# Fitting a helical minibinder to an Ig-like surface

The binder covers a patch of short strands and adjoining loops on a putative Ig domain-containing protein from Larkinella soli. This surface mixes hydrophobic and small polar side chains with exposed backbone.

Target sequence: MNCQGSGNPDPTNQPPTAPTVSTLSATVNAAFSATLPAFTDGDNDPLTYSATSLPAWLDFAEDTRILSGIPTQAGTFNLTYSATDSKNAKTNVTVTVVVTDGTSNPPTNQPPVAPA

Starting 72-residue minibinder: SELNELVKGLSSEEIEAVNRAIKSGKPEDIRRILRKYRKRKDFLIKVLIAAAEFYRNSKFERALIEVLRELQ

Co-folded model of the target and the binder:
Amino acid sequence: MNCQGSGNPDPTNQPPTAPTVSTLSATVNAAFSATLPAFTDGDNDPLTYSATSLPAWLDFAEDTRILSGIPTQAGTFNLTYSATDSKNAKTNVTVTVVVTDGTSNPPTNQPPVAPA
Amino acid sequence: SELNELVKGLSSEEIEAVNRAIKSGKPEDIRRILRKYRKRKDFLIKVLIAAAEFYRNSKFERALIEVLRELQ
């Protein structure tokens, strides 16, 4: 078995199953909060959550799975959202947050007709 | 939300300071905000209270309560 050397070769342990996470939307200078969907585990193991590659304005509360913060820059931010089971099997999913500045937030000398 | 309305009155510098305090949950970061922006202290306290209610972040909320008791 070419995968027997992985951290979880035991066929009875199933790593966490990632949820589907839709792209999240945020607006510059507006408070953002989202609860991320839970992973599932076929072995009913308790899961430990984590997130990495967070922008400086964004916090992740591991106990509640809540992302929060007030973005100050428009952009597309990709973070890694993970669950780890008691046997140290870890599953990652990428969460994308798209921050727009809105046309009412003048980043430069833009004309007032920008919103349509 | 009340927080979104209040944030409209903040500068980007003030928003970054608020984000830092929420993320760290340290009372000193809150004290630093209130010292640096002392002429807007009452407004920033409203922002911080609204942020505690919006984010339901227990570490930040406890830090805010500690600082508010000091201002008493």

All structures and binding effects described here are predicted by computation, and none has been measured.

At the start, the binder's first helix lays Leu3, Asn4 and Val7 along target residues Asn29 to Ala31. Its second helix sets Ile15 and Asn19 against target Ile70, and Lys23 beside target Asp59. Binder Phe54, in the fourth helix, meets target Ala31, while Tyr55, in the following loop, rests on target Ser68 and Gly69. Each variant is made from the running best, initially this design, and compared with it.

## The second helix and the loop at position 55

Asn19Tyr, Lys23Val and Tyr55Arg together give a large predicted loss. All three original side chains hydrogen-bond to target backbone: Asn19 at Ile70, Lys23 at Ala56 and Leu58, and Tyr55 at Gly69. The variant cannot be placed reliably, perhaps because it disturbs these anchors at once.

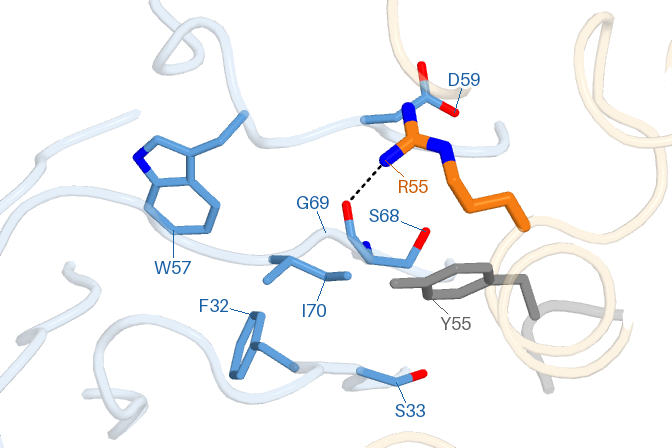
Tyr55Arg near target Ser68 and Gly69, with the old side chain gray, the new one orange and target residues blue. Here and below, any dashes link polar atoms that lie close in one sampled model; the text follows the consensus of the predictions, so the two can differ.

The variant combining Lys8Arg, Phe54Ile and Tyr55Asp is a far better predicted binder. The binder shifts, and Ile54 lies against target Ser68 where phenylalanine met Ala31. Asp55 exchanges the tyrosine's contacts for packing against target Thr64 and Ile66 and a hydrogen bond to Thr64, a natural partner for a carboxylate. Binder Lys23 adds a bond to the backbone of target Pro55, while position 8 makes no lasting contact before or after. No substitution can be credited alone, and all three pass into the new running best.

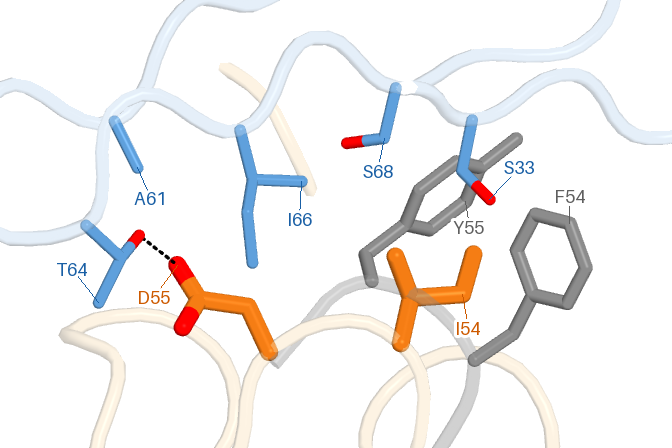
Tyr55Asp and Phe54Ile beside target Thr64, Ile66 and Ser68.

## Around target Ala31 and Ile70

Asn4Met with Val7Tyr is predicted to be severely damaging. Methionine cannot reproduce the asparagine's hydrogen bond to the backbone of target Ala31, and tyrosine may be too bulky for valine's place against target Asn29 and Ile70. No dependable binding mode emerges.

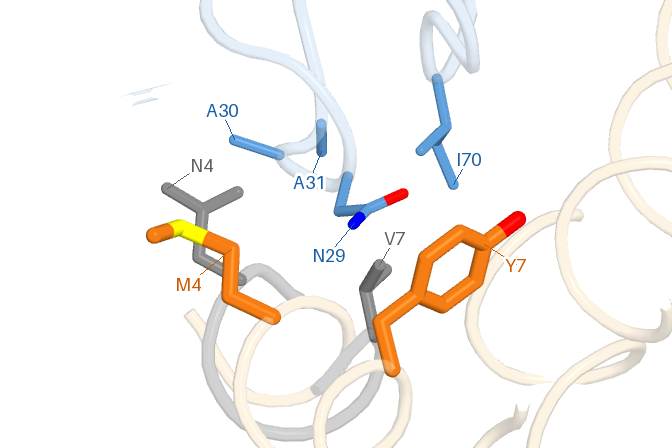
Val7Tyr and Asn4Met near target Asn29, Ala31 and Ile70.

Pairing Asn4Ser with Ile15Val brings a large predicted loss. Serine keeps the bond to target Ala31, but the shorter Val15 retains target Ile70 while losing Thr72. Binder Lys23 also loses its bond to target Ala56, and Ile54 leaves target Ser68, suggesting that small truncations can loosen distant contacts.

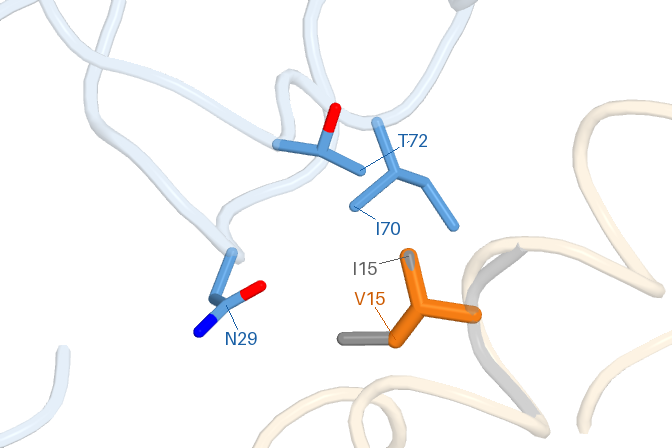
Ile15Val with target Asn29, Ile70 and Thr72.

A variant carrying Asn4Trp, Asn19Phe and Ile22His is far inferior by the score, and its placement is uncertain. Aromatic rings replace the amides that bond to the backbone of target Ala31 and Ile70, a plausible cause. Binder Ile22 only grazes target Asp59 and Ser68, so the histidine's role is unclear.

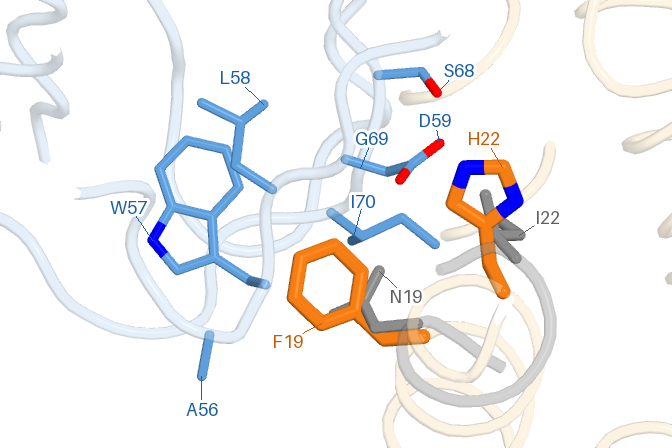
Asn19Phe and Ile22His near target Trp57, Asp59 and Ile70.

Val7Ala plus Lys23Arg is predicted to be strongly deleterious. Alanine offers less surface to target Asn29 and Ile70, and arginine's broad, flat tip may not fit where lysine bonds to the backbone of target Pro55, Ala56 and Leu58. Without a reliable complex, both explanations remain inferences.

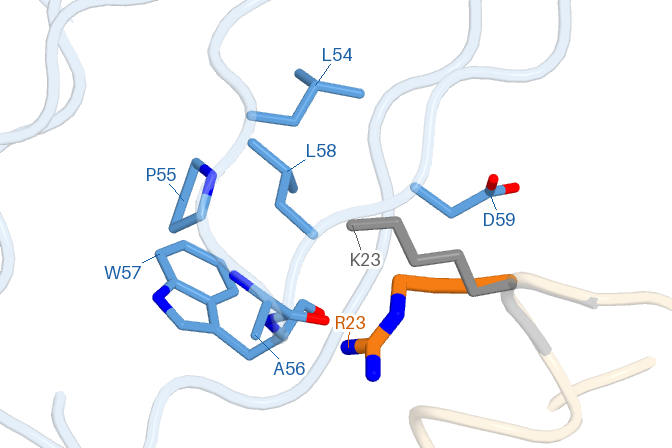
Lys23Arg beside target Pro55, Ala56 and Leu58.

Combining Asn4Met and Ile15Tyr makes a much poorer predicted binder, with no well-defined docking. The amide that bonds to target Ala31 is again removed, and tyrosine may crowd the site that isoleucine fills against target Ile70 and Thr72.

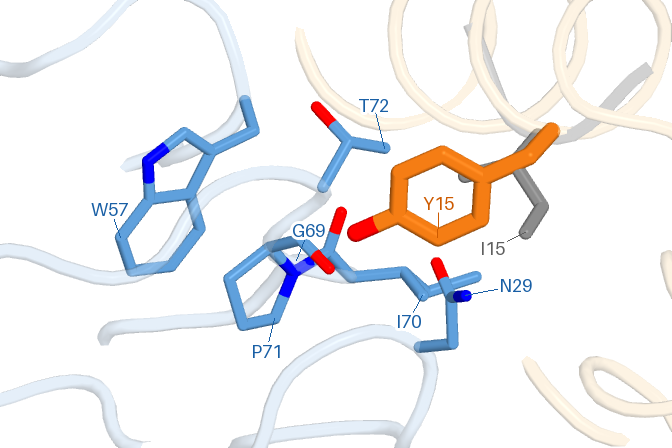
Ile15Tyr near target Asn29, Ile70 and Thr72.

## The target's loops and the strand at Ser68

Lys23Ile, Ile54Thr and Asp55Asn are together predicted to be highly damaging. Isoleucine has no side-chain donor to replace lysine's backbone bonds, threonine offers target Ser68 less nonpolar surface, and asparagine removes the charge beside target Thr64. Any of these could explain why no trustworthy complex results.

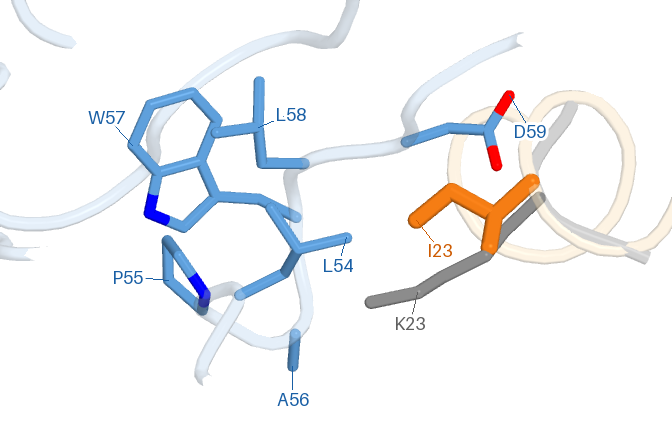
Lys23Ile alongside target Pro55, Leu58 and Asp59.

With Leu3Val, Asn4Gln and Ile15Val, the design is far inferior by the score. It docks differently: position 3 moves from target Ala31 to Ile70, and position 15 moves the opposite way. Gln4 abandons target Ala31 for hydrogen bonds to target Ala56, Trp57 and Ser68. Conservative substitutions can thus rearrange a modelled interface, and new contacts need not improve it.

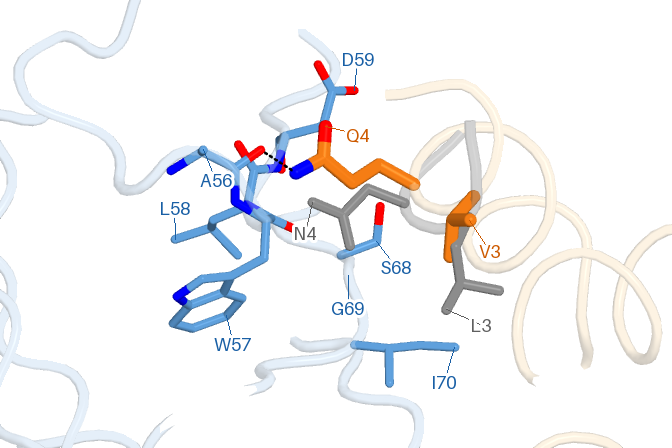
Asn4Gln and Leu3Val with target Trp57, Ser68 and Ile70.

Ser12Gln with Ile54Met yields a predicted gain. Gln12 reaches target Asn29 with a hydrogen bond, where serine had no stable contact. Flexible Met54 spreads over target Ala31, Ser33, Ser68 and Gly69, whereas isoleucine met only Ser68. Extra reach at either position may account for the gain, although binder Asp55 loses its packing against target Thr64 and keeps just the hydrogen bond there. This variant becomes the running best.

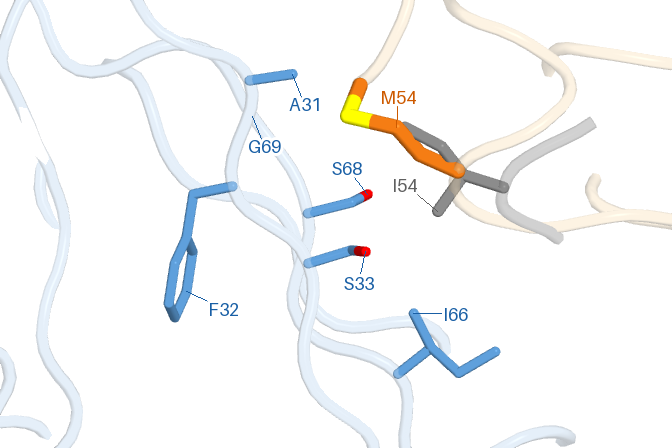
Ile54Met among target Ala31, Ser33, Ser68 and Gly69.

Introducing Asn19Thr, Lys23Arg and Met54Thr causes a large predicted loss and leaves the binder's position unresolved. Threonine is probably too short to reproduce either the bond from Asn19 to the backbone of target Ile70 or methionine's broad packing. Arginine preserves lysine's charge, but not its shape.

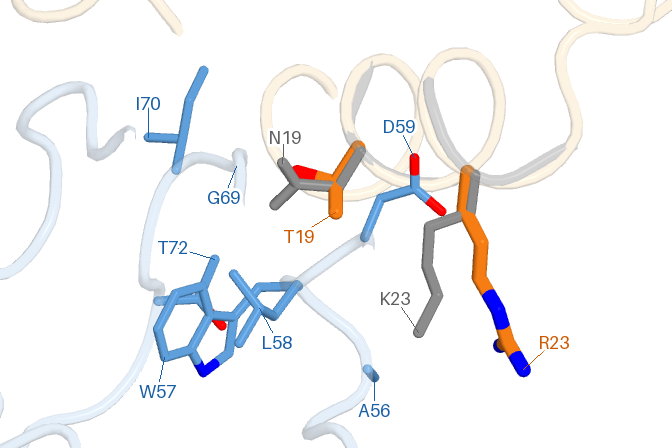
Lys23Arg and Asn19Thr near target Trp57, Leu58 and Ile70.

The Leu3Ser, Ile22Val and Asp55Glu variant is a much poorer predicted binder. Glu55 hydrogen-bonds to target Ser68 and, through its own backbone, to Thr64, but its carboxylate lies near target Asp59, where repulsion is likely. Ser3 only brushes target Ala31, and position 22 stays marginal. Packing is also lost between binder Lys23 and target Leu58, and between Met54 and target Gly69.

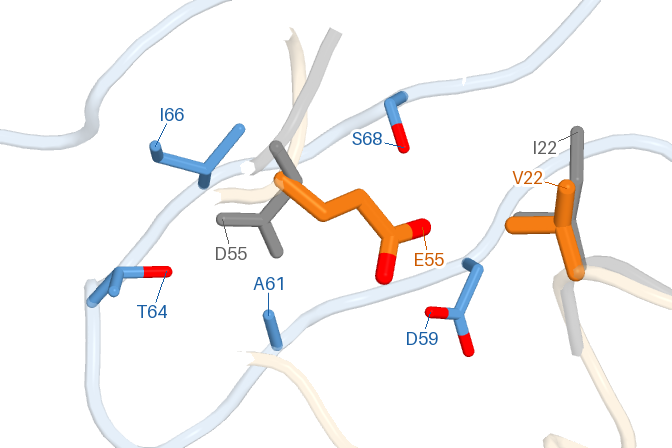
Asp55Glu and Ile22Val with target Asp59, Thr64 and Ser68.

Val7Tyr, Asn19His and Lys23Glu are predicted to be strongly deleterious in combination. No reliable arrangement is found, but glutamate cannot donate lysine's hydrogen bonds and would bring a negative charge toward target Asp59. The two rings may also crowd target Ile70.

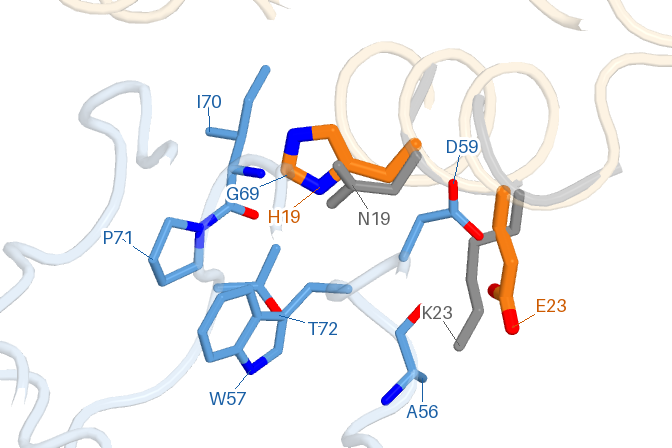
Asn19His and Lys23Glu near target Trp57, Asp59 and Ile70.

Leu10Met with Asp55Tyr is far inferior by the score. The restored tyrosine regains its bond to the backbone of target Gly69 but gives up target Thor64 and Ile66. It covers target Ser68 and Gly69 as binder Met54 loses them, suggesting competition for one patch. Binder Ile15 also leaves target Thr72, while position 10 has no persistent contact in either form.

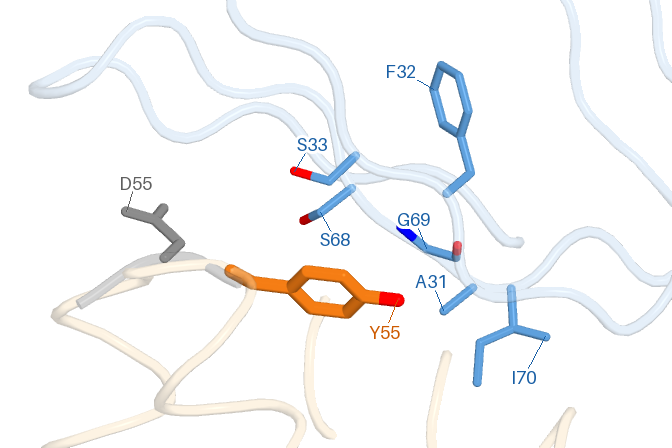
Asp55Tyr beside target Ser33, Ser68 and Gly69.

## Between target Asn29 and Ser68

Val7Tyr, Gln12Glu and Arg56Lys produce a large predicted loss, with no credible placement. Binder Arg56 has no regular target partner, and glutamate may alter the bond to target Asn29. Every variant containing Val7Tyr fares badly, which suggests crowding, although that substitution is never tested alone.

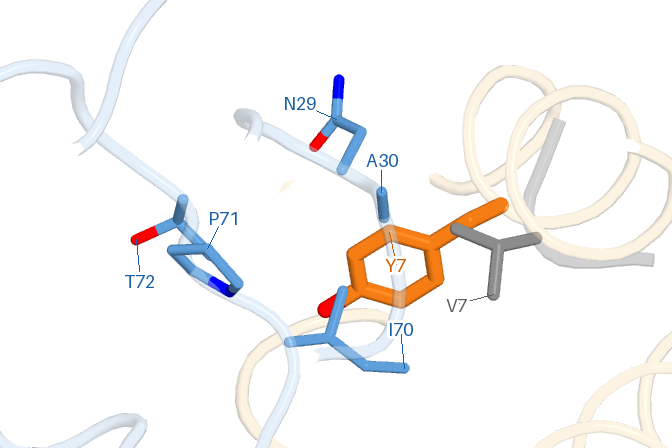
Val7Tyr near target Asn29 and Ile70.

Val18Leu plus Ile22Lys is predicted to be damaging, though less severely. Position 18 still only skims target Ile70, while Lys22 turns a glancing contact into a hydrogen bond with target Ser68. These contacts do not explain the loss.

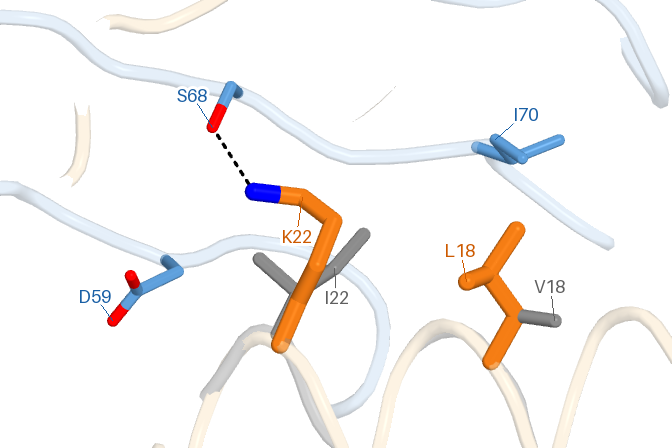
Ile22Lys and Val18Leu with target Asp59, Ser68 and Ile70.

Ile15Thr with Asp55Asn makes a far poorer predicted binder. Thr15 keeps target Ile70 and Thr72 but loses Asn29, as does binder Gln12. Asn55 leaves target Thr64 and Ile66 to bond with Ser68, from which binder Met54 withdraws, and Lys23 no longer rests against target Leu58. The cost appears to be spread across the interface.

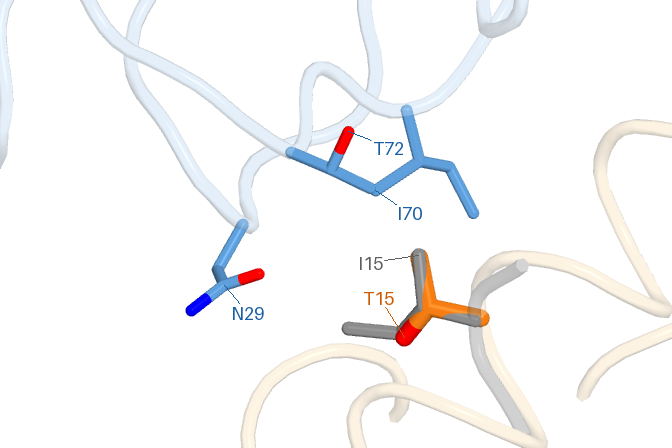
Ile15Thr beside target Asn29, Ile70 and Thr72.

## The interface as a whole

The best design overall carries Lys8Arg, Ser12Gln, Phe54Met and Tyr55Asp. It is a far better predicted binder than the starting design, and its interface is modelled with confidence.

Final sequence: SELNELVRGLSQEEIEAVNRAIKSGKPEDIRRILRKYRKRKDFLIKVLIAAAEMDRNSKFERALIEVLRELQ

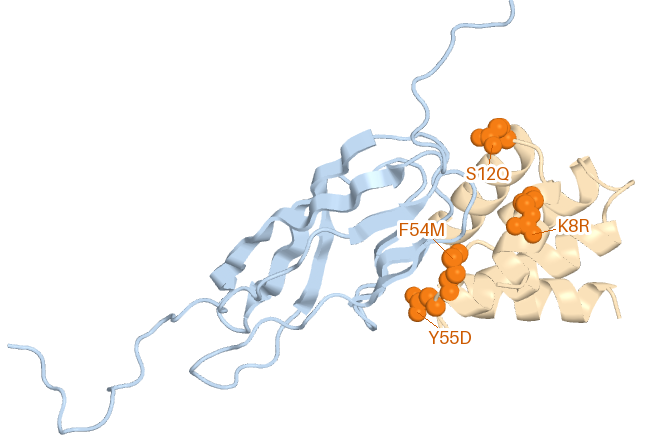
The final complex, with the target pale blue, the binder pale orange and side chains that differ from the start as orange spheres.

Because every variant combines substitutions, preferences at single positions are inferred. The predictions favor aliphatic side chains at binder positions 3, 7 and 15, with leucine on target Ala31 and valine and isoleucine around target Ile70. They also favor polar side chains that bond to exposed backbone: Asn4 to target Ala31, Asn19 to target Ile70, and Lys23 to target Pro55 and Leu58. Completing the preferred set are glutamine at 12 to reach target Asn29, flexible methionine at 54 over the small residues near target Ser68, and short, acidic aspartate at 55 beside target Thor64.

The predictions argue against aromatic rings at binder positions 4, 7, 15 and 19, smaller side chains at 3, 7 and 15, and replacing Lys23, even with arginine. They also disfavor negative charge near target Asp59, and side chains at 55 that drift toward target Ser68, where Met54 already sits.